Seventeen rounds of redesign on a minibinder for a dioxygenase beta subunit

The target is the beta subunit of an aromatic-ring-hydroxylating dioxygenase from Burkholderiales, and the sequence used may be only one domain of it. Enzymes of this family add oxygen to aromatic rings, with the beta subunit accompanying a catalytic alpha subunit.

Target sequence: MSVVMERPDSTCAAAGGRVPQEVRQRLEDFLAGYCHQIDDGDIDSWPGFFAERCVYEITTRQNVEAGLPIGIMYCEGRGMLEDRIKAMKTANIFEQHVYCHLTGRPEIREEGPASYSLRSNFAIYRTMYTGAAELFATGKYLDTVSLAEGEPFFTRRKVVLDSRSLDTLLVIPF

The binder is a helical minibinder of 67 residues.

Starting binder sequence: SHFSIRGLKPAQSLINFAAEVLTHQGASEEEIERVRQMLREKFDAMTEEDLMGVSFLKIVEFLKSLQ

The site on the target combines a strand running from Ile72 to Glu76, the loop just before it (Pro69, Ile70, Gly71), a helix carrying Met80, Asp83, Arg84, Lys86, Ala87, Met88 and Thr90, and the loop residues Ile93, Thr168, Leu169 and Val171. It is largely greasy, with exposed strand backbone and a few charges. The binder covers it with two helices. On helix 1, Lys9, Pro10, Gln12, Ser13 and Asn16 face the loop and strand, while Phe17, Glu20, Val21 and His24 continue toward the target's helix and the far loops. On helix 4, Phe56, Leu57 and Val60 lie along the target's helix. Everything here, structures and rankings alike, was computed by a structure prediction model, and none of it has been tested at the bench.

The first round made three swaps, Leu8Gln/Arg34Glu/Glu41Arg. Flagging Leu8Gln/Arg34Glu/Glu41Arg: probably tighter than the template, by prediction. Position 8, on helix 1, only grazed the target's Ile70 both before and after. Positions 34 and 41, on helix 2, had no lasting contact with the target in either version. The contacts therefore don't explain the gain, and no single swap can claim it. All three were carried forward.

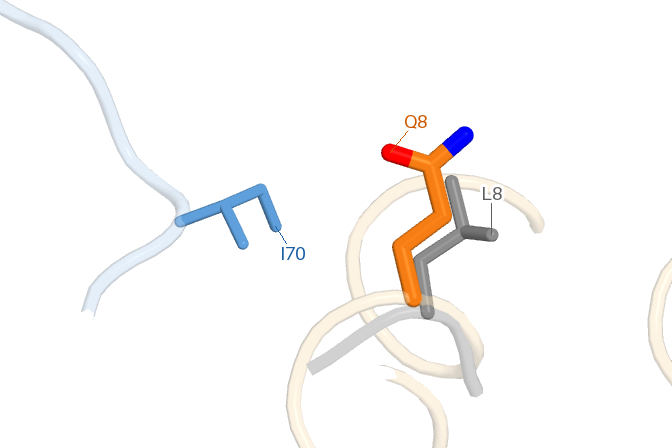
Leu8Gln beside the target's Ile70, with the old side chain in gray, the new one in orange and the target residue in blue. Only one of the repeated predictions is pictured each time, with dashes for its possible hydrogen bonds; only those that persist from model to model count as bonds in the text.

The second round swapped one helix 4 residue, Leu57Trp. The model judged that Leu57Trp likely disfavors complex formation. Leu57 had rested against the target's Ala87 and Thr90, while its backbone hydrogen-bonded to Asp83. Trp57 kept the backbone bond and Thr90 but exchanged Ala87 for Lys86. The larger aromatic ring was perhaps too bulky to settle against small Ala87. The template stayed as it was.

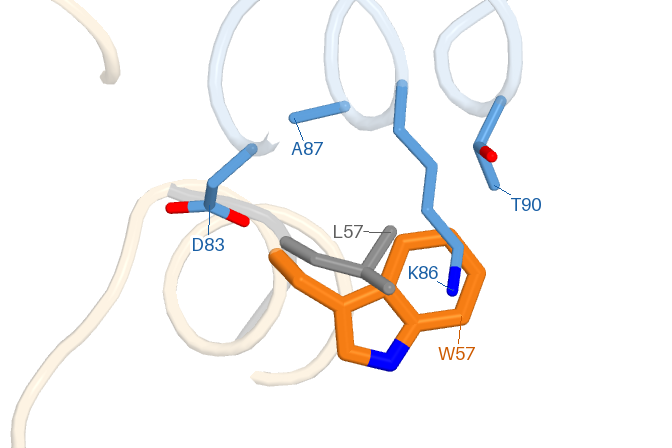
Leu57Trp with the target's Asp83, Lys86, Ala87 and Thr90.

The third round changed three helix 1 positions, Gln8Val/Lys9Arg/Gln12Ala. Together, Gln8Val/Lys9Arg/Gln12Ala left the binder a weaker one, as predicted. Val8 sat more firmly on Ile70 than Gln8 had. Arg9 formed a salt bridge with the target's Glu57 and a hydrogen bond to the backbone of Pro69, and it kept Tyr74. Ala12, though, only brushed Ile70, where Gln12 had made fuller contact. The short alanine may have cost something, but the swaps came together and the blame can't be assigned. None was kept.

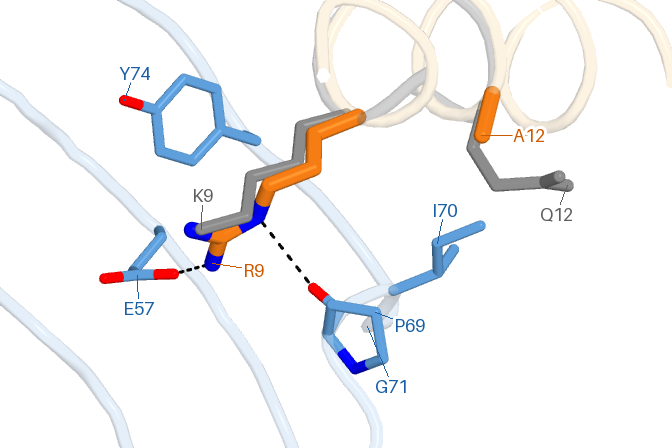
Lys9Arg and Gln12Ala near the target's Glu57, Pro69, Ile70, Gly71 and Tyr74.

The fourth round paired two helix 1 swaps, Phe17Asn/Glu20Gln. Flagging Phe17Asn/Glu20Gln: probably far looser than the template, according to the model. Phe17 had filled a greasy patch formed by Arg84, Ala87 and Met88 of the target, and Glu20 had bridged to Arg84 and touched Leu169. The model could not place the variant with confidence, so its new contacts can't be read. A likely factor is that a small polar asparagine cannot replace a large aromatic ring on a greasy patch, though the loss of charge at position 20 is tangled up with it. The template was unchanged.

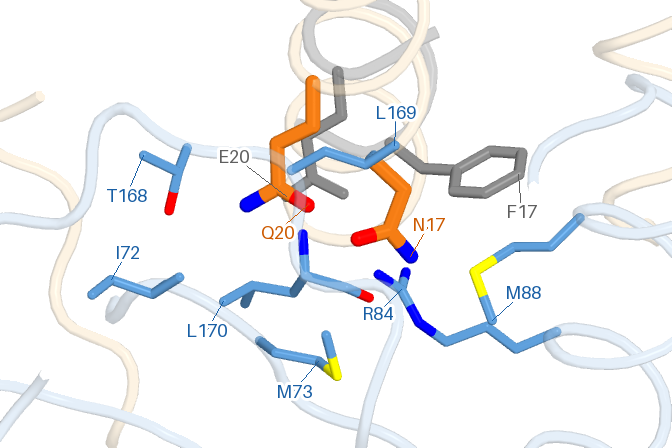
Phe17Asn and Glu20Gln, laid onto the earlier design's pose, near the target's Arg84, Met88 and Leu169.

The fifth round made one swap further along helix 1, Val21Pro. By prediction, Val21Pro likely disfavors complex formation, and strongly. Val21 had sat against the target's Ile93. With proline there, the model again offered no placement to trust. Proline tends to break or kink a helix, so the damage probably reached well beyond one lost contact. The swap was dropped.

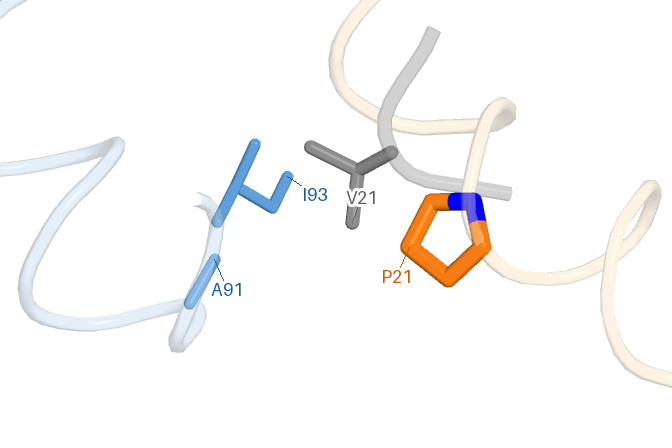
Val21Pro, laid onto the earlier design's pose, near the target's Ala91 and Ile93.

The sixth round tested a close relative on helix 1, Asn16Gln. The prediction was that Asn16Gln leaves the binder an equally good one. The Asn16 side chain had hydrogen-bonded to the backbone of the target's Ile72. Gln16, longer by one carbon, lost that bond and made only slight contact with Ile72, and Pro10 came away from Tyr74. Why these losses went unpunished isn't clear from the contacts. With no gain, Asn16 stayed.

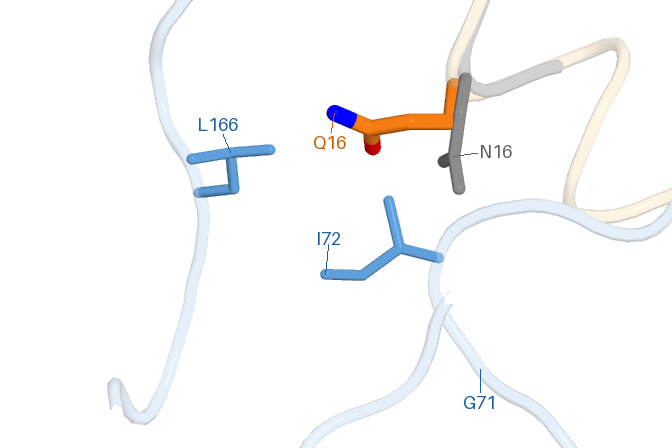
Asn16Gln near the target's Gly71, Ile72 and Leu166.

The seventh round took up the neighboring strand contact on helix 1 with Ser13Met. Flagging Ser13Met: probably far looser than the template, in the model's estimate. Ser13 had touched Met73, and its side chain had hydrogen-bonded to the backbone of Tyr74. Met13 kept only a greasy contact with Tyr74. Around it, Lys9 lost Pro69, Pro10 lost Tyr74, and Asn16 lost its bond to Ile72. Methionine is bulkier and cannot form serine's hydrogen bond, which probably disturbed this whole stretch. The template kept Ser13.

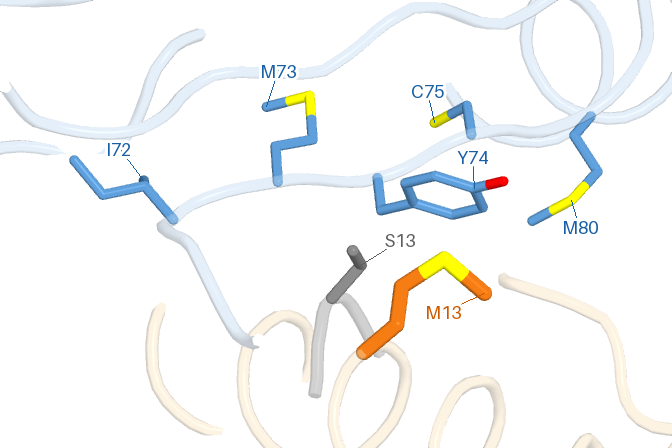
Ser13Met near the target's Ile72, Met73, Tyr74, Cys75 and Met80.

The eighth round spread three swaps over both contact helices, Phe17Pro/Leu57Phe/Val60Thr. The model held that Phe17Pro/Leu57Phe/Val60Thr likely disfavors complex formation, again strongly. Phe17 had covered Arg84, Ala87 and Met88, Leu57 had covered Ala87 and Thr90, and Val60 had sat on Ala87, Thr90 and Ala91. No reliable placement emerged for the variant. Proline in the middle of helix 1 is a plausible culprit, but the other two swaps can't be cleared. All three were discarded.

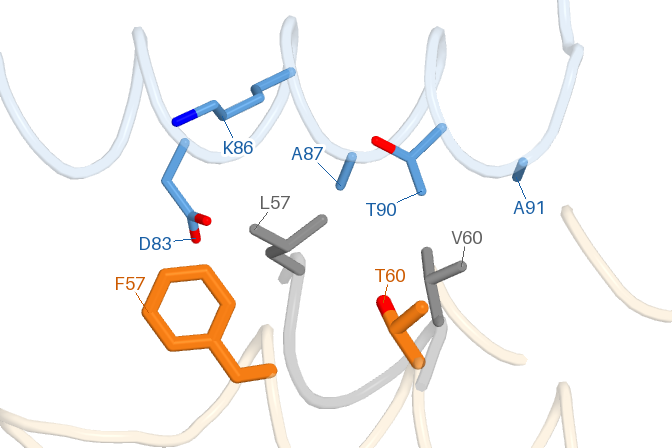
Leu57Phe and Val60Thr, laid onto the earlier design's pose, near the target's Asp83, Lys86, Ala87, Thr90 and Ala91.

The ninth round reversed two charges on helix 4, Lys58Glu/Lys64Glu. The prediction was that Lys58Glu/Lys64Glu leaves the binder a stronger one. Position 58 had no lasting contact with the target before or after, and position 64 only skimmed Thr90 in both versions. Elsewhere, Ile5 and Gln8 settled on Ile70, and Ser13 added a contact with Tyr74. The altered charge may act at longer range, but the contacts don't show how, or which swap mattered. Both joined the template.

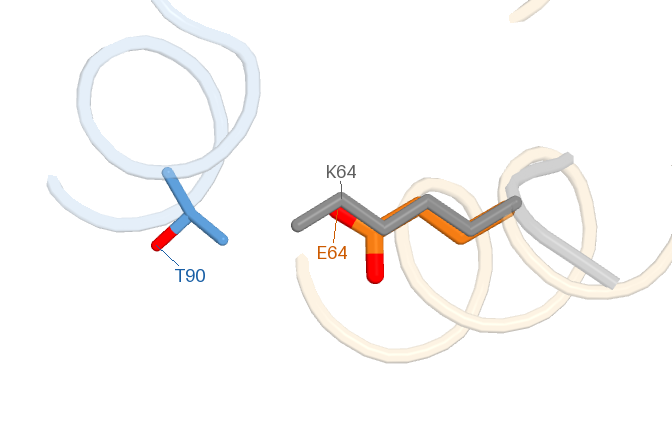
Lys64Glu near the target's Thr90.

The tenth round returned to position 8 on helix 1 with Gln8Thr. Flagging Gln8Thr: probably far looser than the template, by prediction. Gln8 had by now been resting on Ile70. Thr8 scarcely reached it, and Ile5 let go of Ile70 as well. Threonine's shorter side chain probably accounts for the lost contact, though the drop looks larger than that contact alone would suggest. Gln8 stayed.

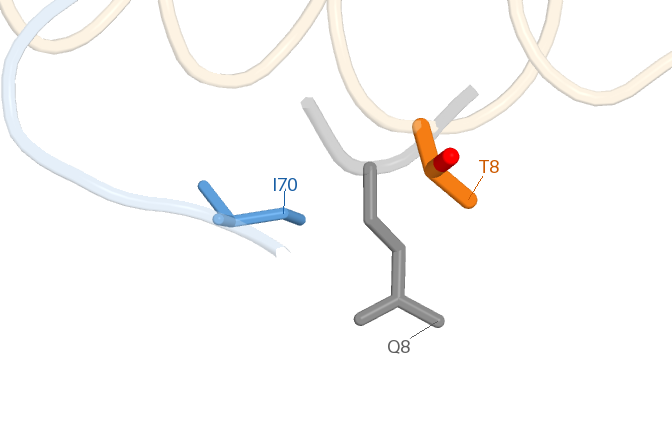
Gln8Thr near the target's Ile70.

The eleventh round combined three helix 1 swaps, Ile5Phe/Ser13Asn/Glu20Trp. In the model's view, Ile5Phe/Ser13Asn/Glu20Trp likely disfavors complex formation, and strongly. Phe5 lost the hold that Ile5 had on Pro69 and Ile70. Asn13 kept the hydrogen bond to Tyr74's backbone but lost Met73. Trp20 gave up the salt bridge with Arg84, yet covered Met88, Ile93, Leu170 and Val171. Meanwhile Gln8, Pro10 and Phe17 each lost a contact. Bulky Trp20 perhaps won its new neighbors at the expense of the rest, but the swaps can't be separated. The template stood.

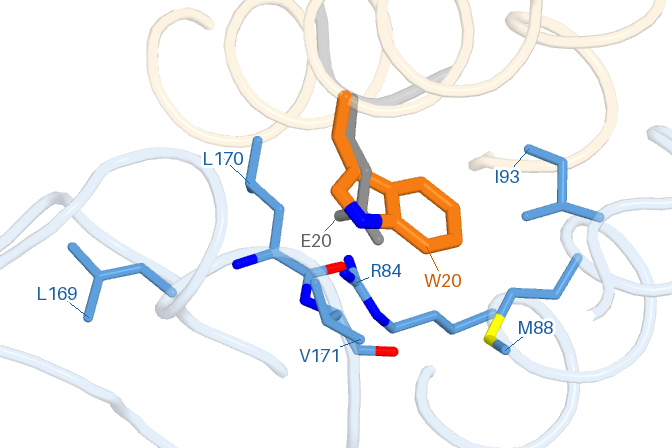
Glu20Trp near the target's Arg84, Met88, Ile93, Leu169, Leu170 and Val171.

The twelfth round altered charge at two helix 1 positions, Asn16Asp/Glu20Lys. The prediction was that Asn16Asp/Glu20Lys leaves the binder a far weaker one. Asn16 had hydrogen-bonded to the backbone of Ile72, and Glu20 had paired with Arg84 while touching Leu169 and Leu170. The model gave no dependable placement for the variant. Lysine at 20 would put like charges together near Arg84, a possible reason, but Asp16 may be equally to blame. Neither swap was kept.

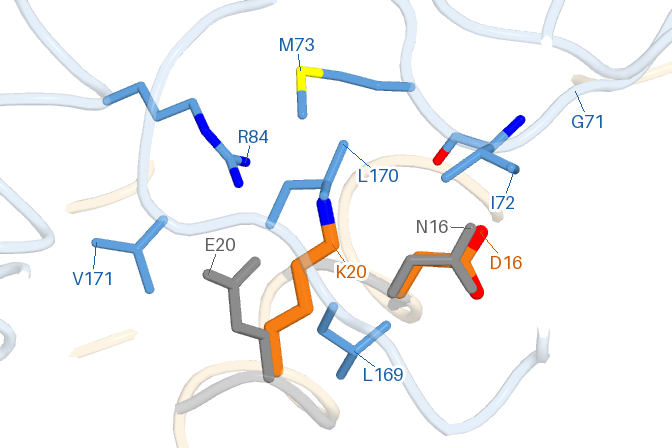
Asn16Asp and Glu20Lys, laid onto the earlier design's pose, near the target's Ile72, Arg84, Leu169 and Leu170.

The thirteenth round made one swap near the start of helix 1, Pro10Tyr. Flagging Pro10Tyr: probably tighter than the template, as computed. Pro10 had touched only Tyr74. Tyr10 kept Tyr74 and added Met80. Nearby, Arg6 took up Tyr74 and formed a salt bridge with Glu76, while Ile5 lost Ile70 and Phe56 lost Met80. A larger aromatic side chain can cover more of this greasy surface, which probably helped. As the only change, Pro10Tyr earns the credit, and it entered the template.

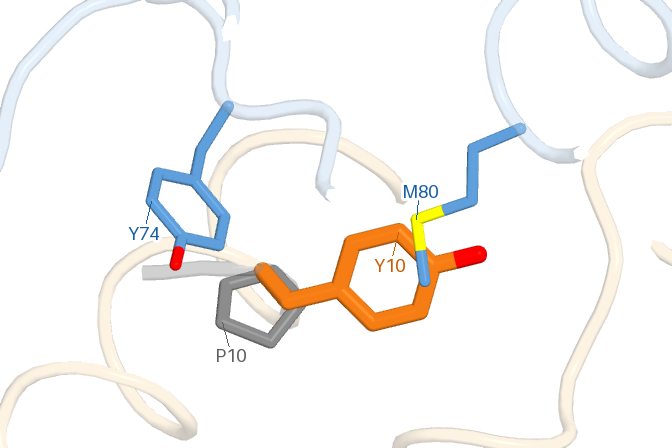
Pro10Tyr near the target's Tyr74 and Met80.

The fourteenth round paired Ile5Leu on helix 1 with Glu64Lys on helix 4. By prediction, Ile5Leu/Glu64Lys likely leaves complex formation unaffected. Leu5 rested on Pro69 just as Ile5 had, as might be expected of two greasy side chains of equal size. Lys64, which restored the original residue, skimmed Thr90 as Glu64 had. Gln8 lost Ile70, without visible cost. The template stayed put.

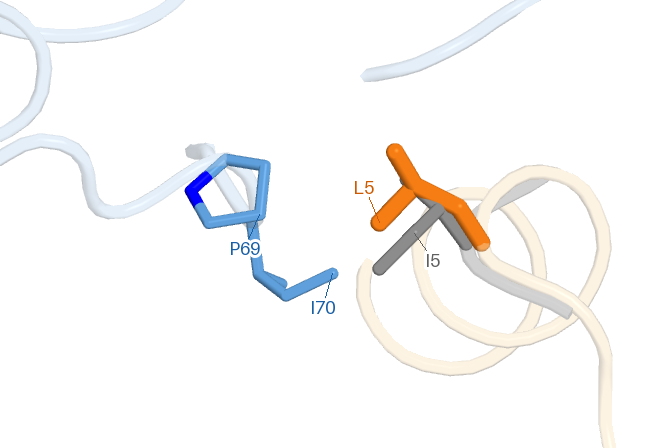
Ile5Leu near the target's Pro69 and Ile70.

The fifteenth round tried Ser13Met again, now alongside Tyr10. The model's reading was that Ser13Met leaves the binder a weaker one. Met13 touched Met73, Tyr74 and Met80, and Phe56 regained Met80. But the hydrogen bond to Tyr74's backbone was gone, and Tyr10 lost Tyr74. More greasy contact apparently did not make up for the missing polar one. Ser13 was retained.

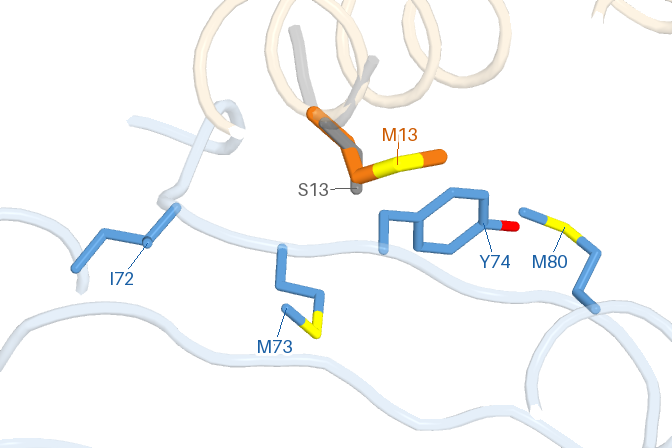
Ser13Met near the target's Ile72, Met73, Tyr74 and Met80.

The sixteenth round changed two adjacent helix 1 residues, Glu20Arg/Val21Ile. Flagging Glu20Arg/Val21Ile: probably indistinguishable from the template, on the model's evidence. Glu20, which in this template touched Leu169 without bridging to Arg84, became an arginine resting on Leu170. Ile21 kept Ile93 and reached Ala91, and His24 gained a hydrogen bond to the backbone of Asn92. Isoleucine is just a slightly larger greasy side chain, so its tolerance is unsurprising. The template was not replaced.

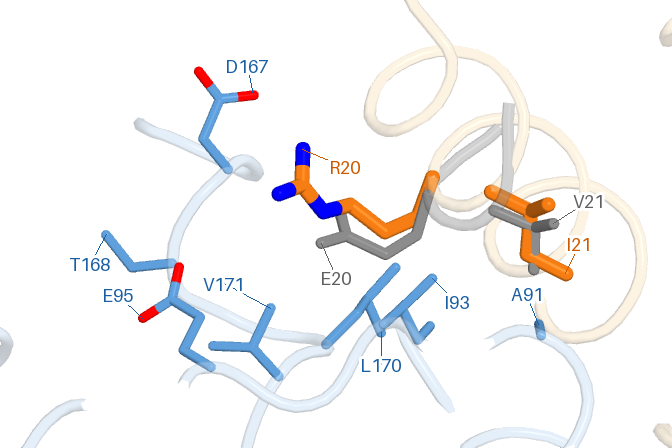
Glu20Arg and Val21Ile near the target's Ala91, Ile93 and Leu170.

The seventeenth round placed an acid on each contact helix, Ile5Asp/Leu57Glu. The prediction was that Ile5Asp/Leu57Glu likely leaves complex formation unaffected. Asp5 still touched Pro69. Glu57 kept its backbone bond to Asp83 and its contacts with Lys86 and Ala87, and it hydrogen-bonded to Thr90 instead of resting on it. Val21 gained Ala91, while Arg6 lost its contact with Glu76. An acid beside Lys86 is at least well matched in charge, which may offset the lost greasiness. Neither swap was adopted.

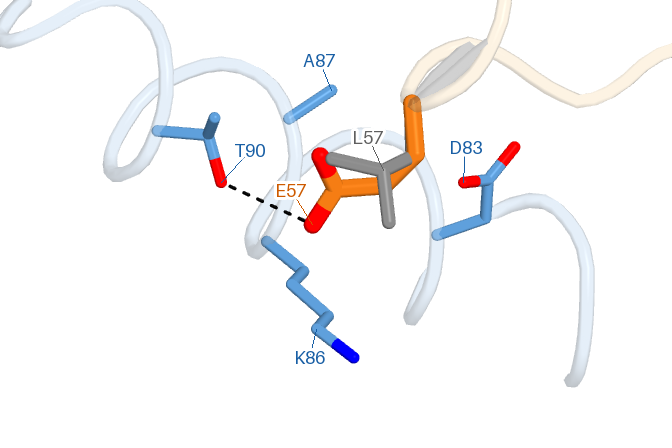
Leu57Glu near the target's Asp83, Lys86, Ala87 and Thr90.

The best design overall was therefore the template from the thirteenth round, carrying Leu8Gln, Pro10Tyr, Arg34Glu, Glu41Arg, Lys58Glu and Lys64Glu. It was predicted to bind far better than the start, and the model was confident of its interface.

Final binder sequence: SHFSIRGQKYAQSLINFAAEVLTHQGASEEEIEEVRQMLRRKFDAMTEEDLMGVSFLEIVEFLESLQ

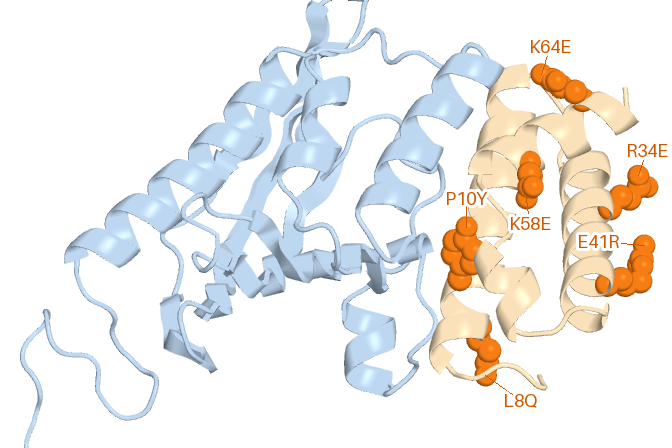
The whole final complex, with the target in pale blue, the binder in pale orange and the side chains that differ from the start as orange spheres.

What the predictions favor for this target is a helix 1 that meets the strand with a mix of greasy and polar side chains. Position 10 wants a large aromatic, with Tyr10 covering Tyr74 and Met80. Position 13 wants a small side chain that can hydrogen-bond to Tyr74's backbone, and methionine lost out there twice. Position 8 favors glutamine over threonine. Position 16 tolerates glutamine as well as asparagine, so its bond to Ile72 seems helpful rather than essential, while aspartate remains in doubt.

Farther along, Phe17 appears to be an anchor on Arg84, Ala87 and Met88, although both of its replacements were tested alongside other swaps. Position 21 wants a greasy, helix-friendly residue such as valine or isoleucine, and proline should be avoided. Position 20 is harder to read, since arginine was tolerated beside Val21Ile while glutamine, tryptophan and lysine all appeared in combinations that failed badly. On helix 4, position 57 accepts leucine, and apparently glutamate, but not tryptophan. Val60 is best left alone, for want of a clean test. Position 5, at the edge, tolerates leucine and seemingly aspartate.

Charges away from the contacts can matter too, but which of them helped remains unresolved, and returning position 64 to lysine alongside Ile5Leu cost nothing visible. The safest course is to keep the anchors, fit the strand's backbone with small polar groups, and add bulk only where, as at position 10, there is greasy surface to cover.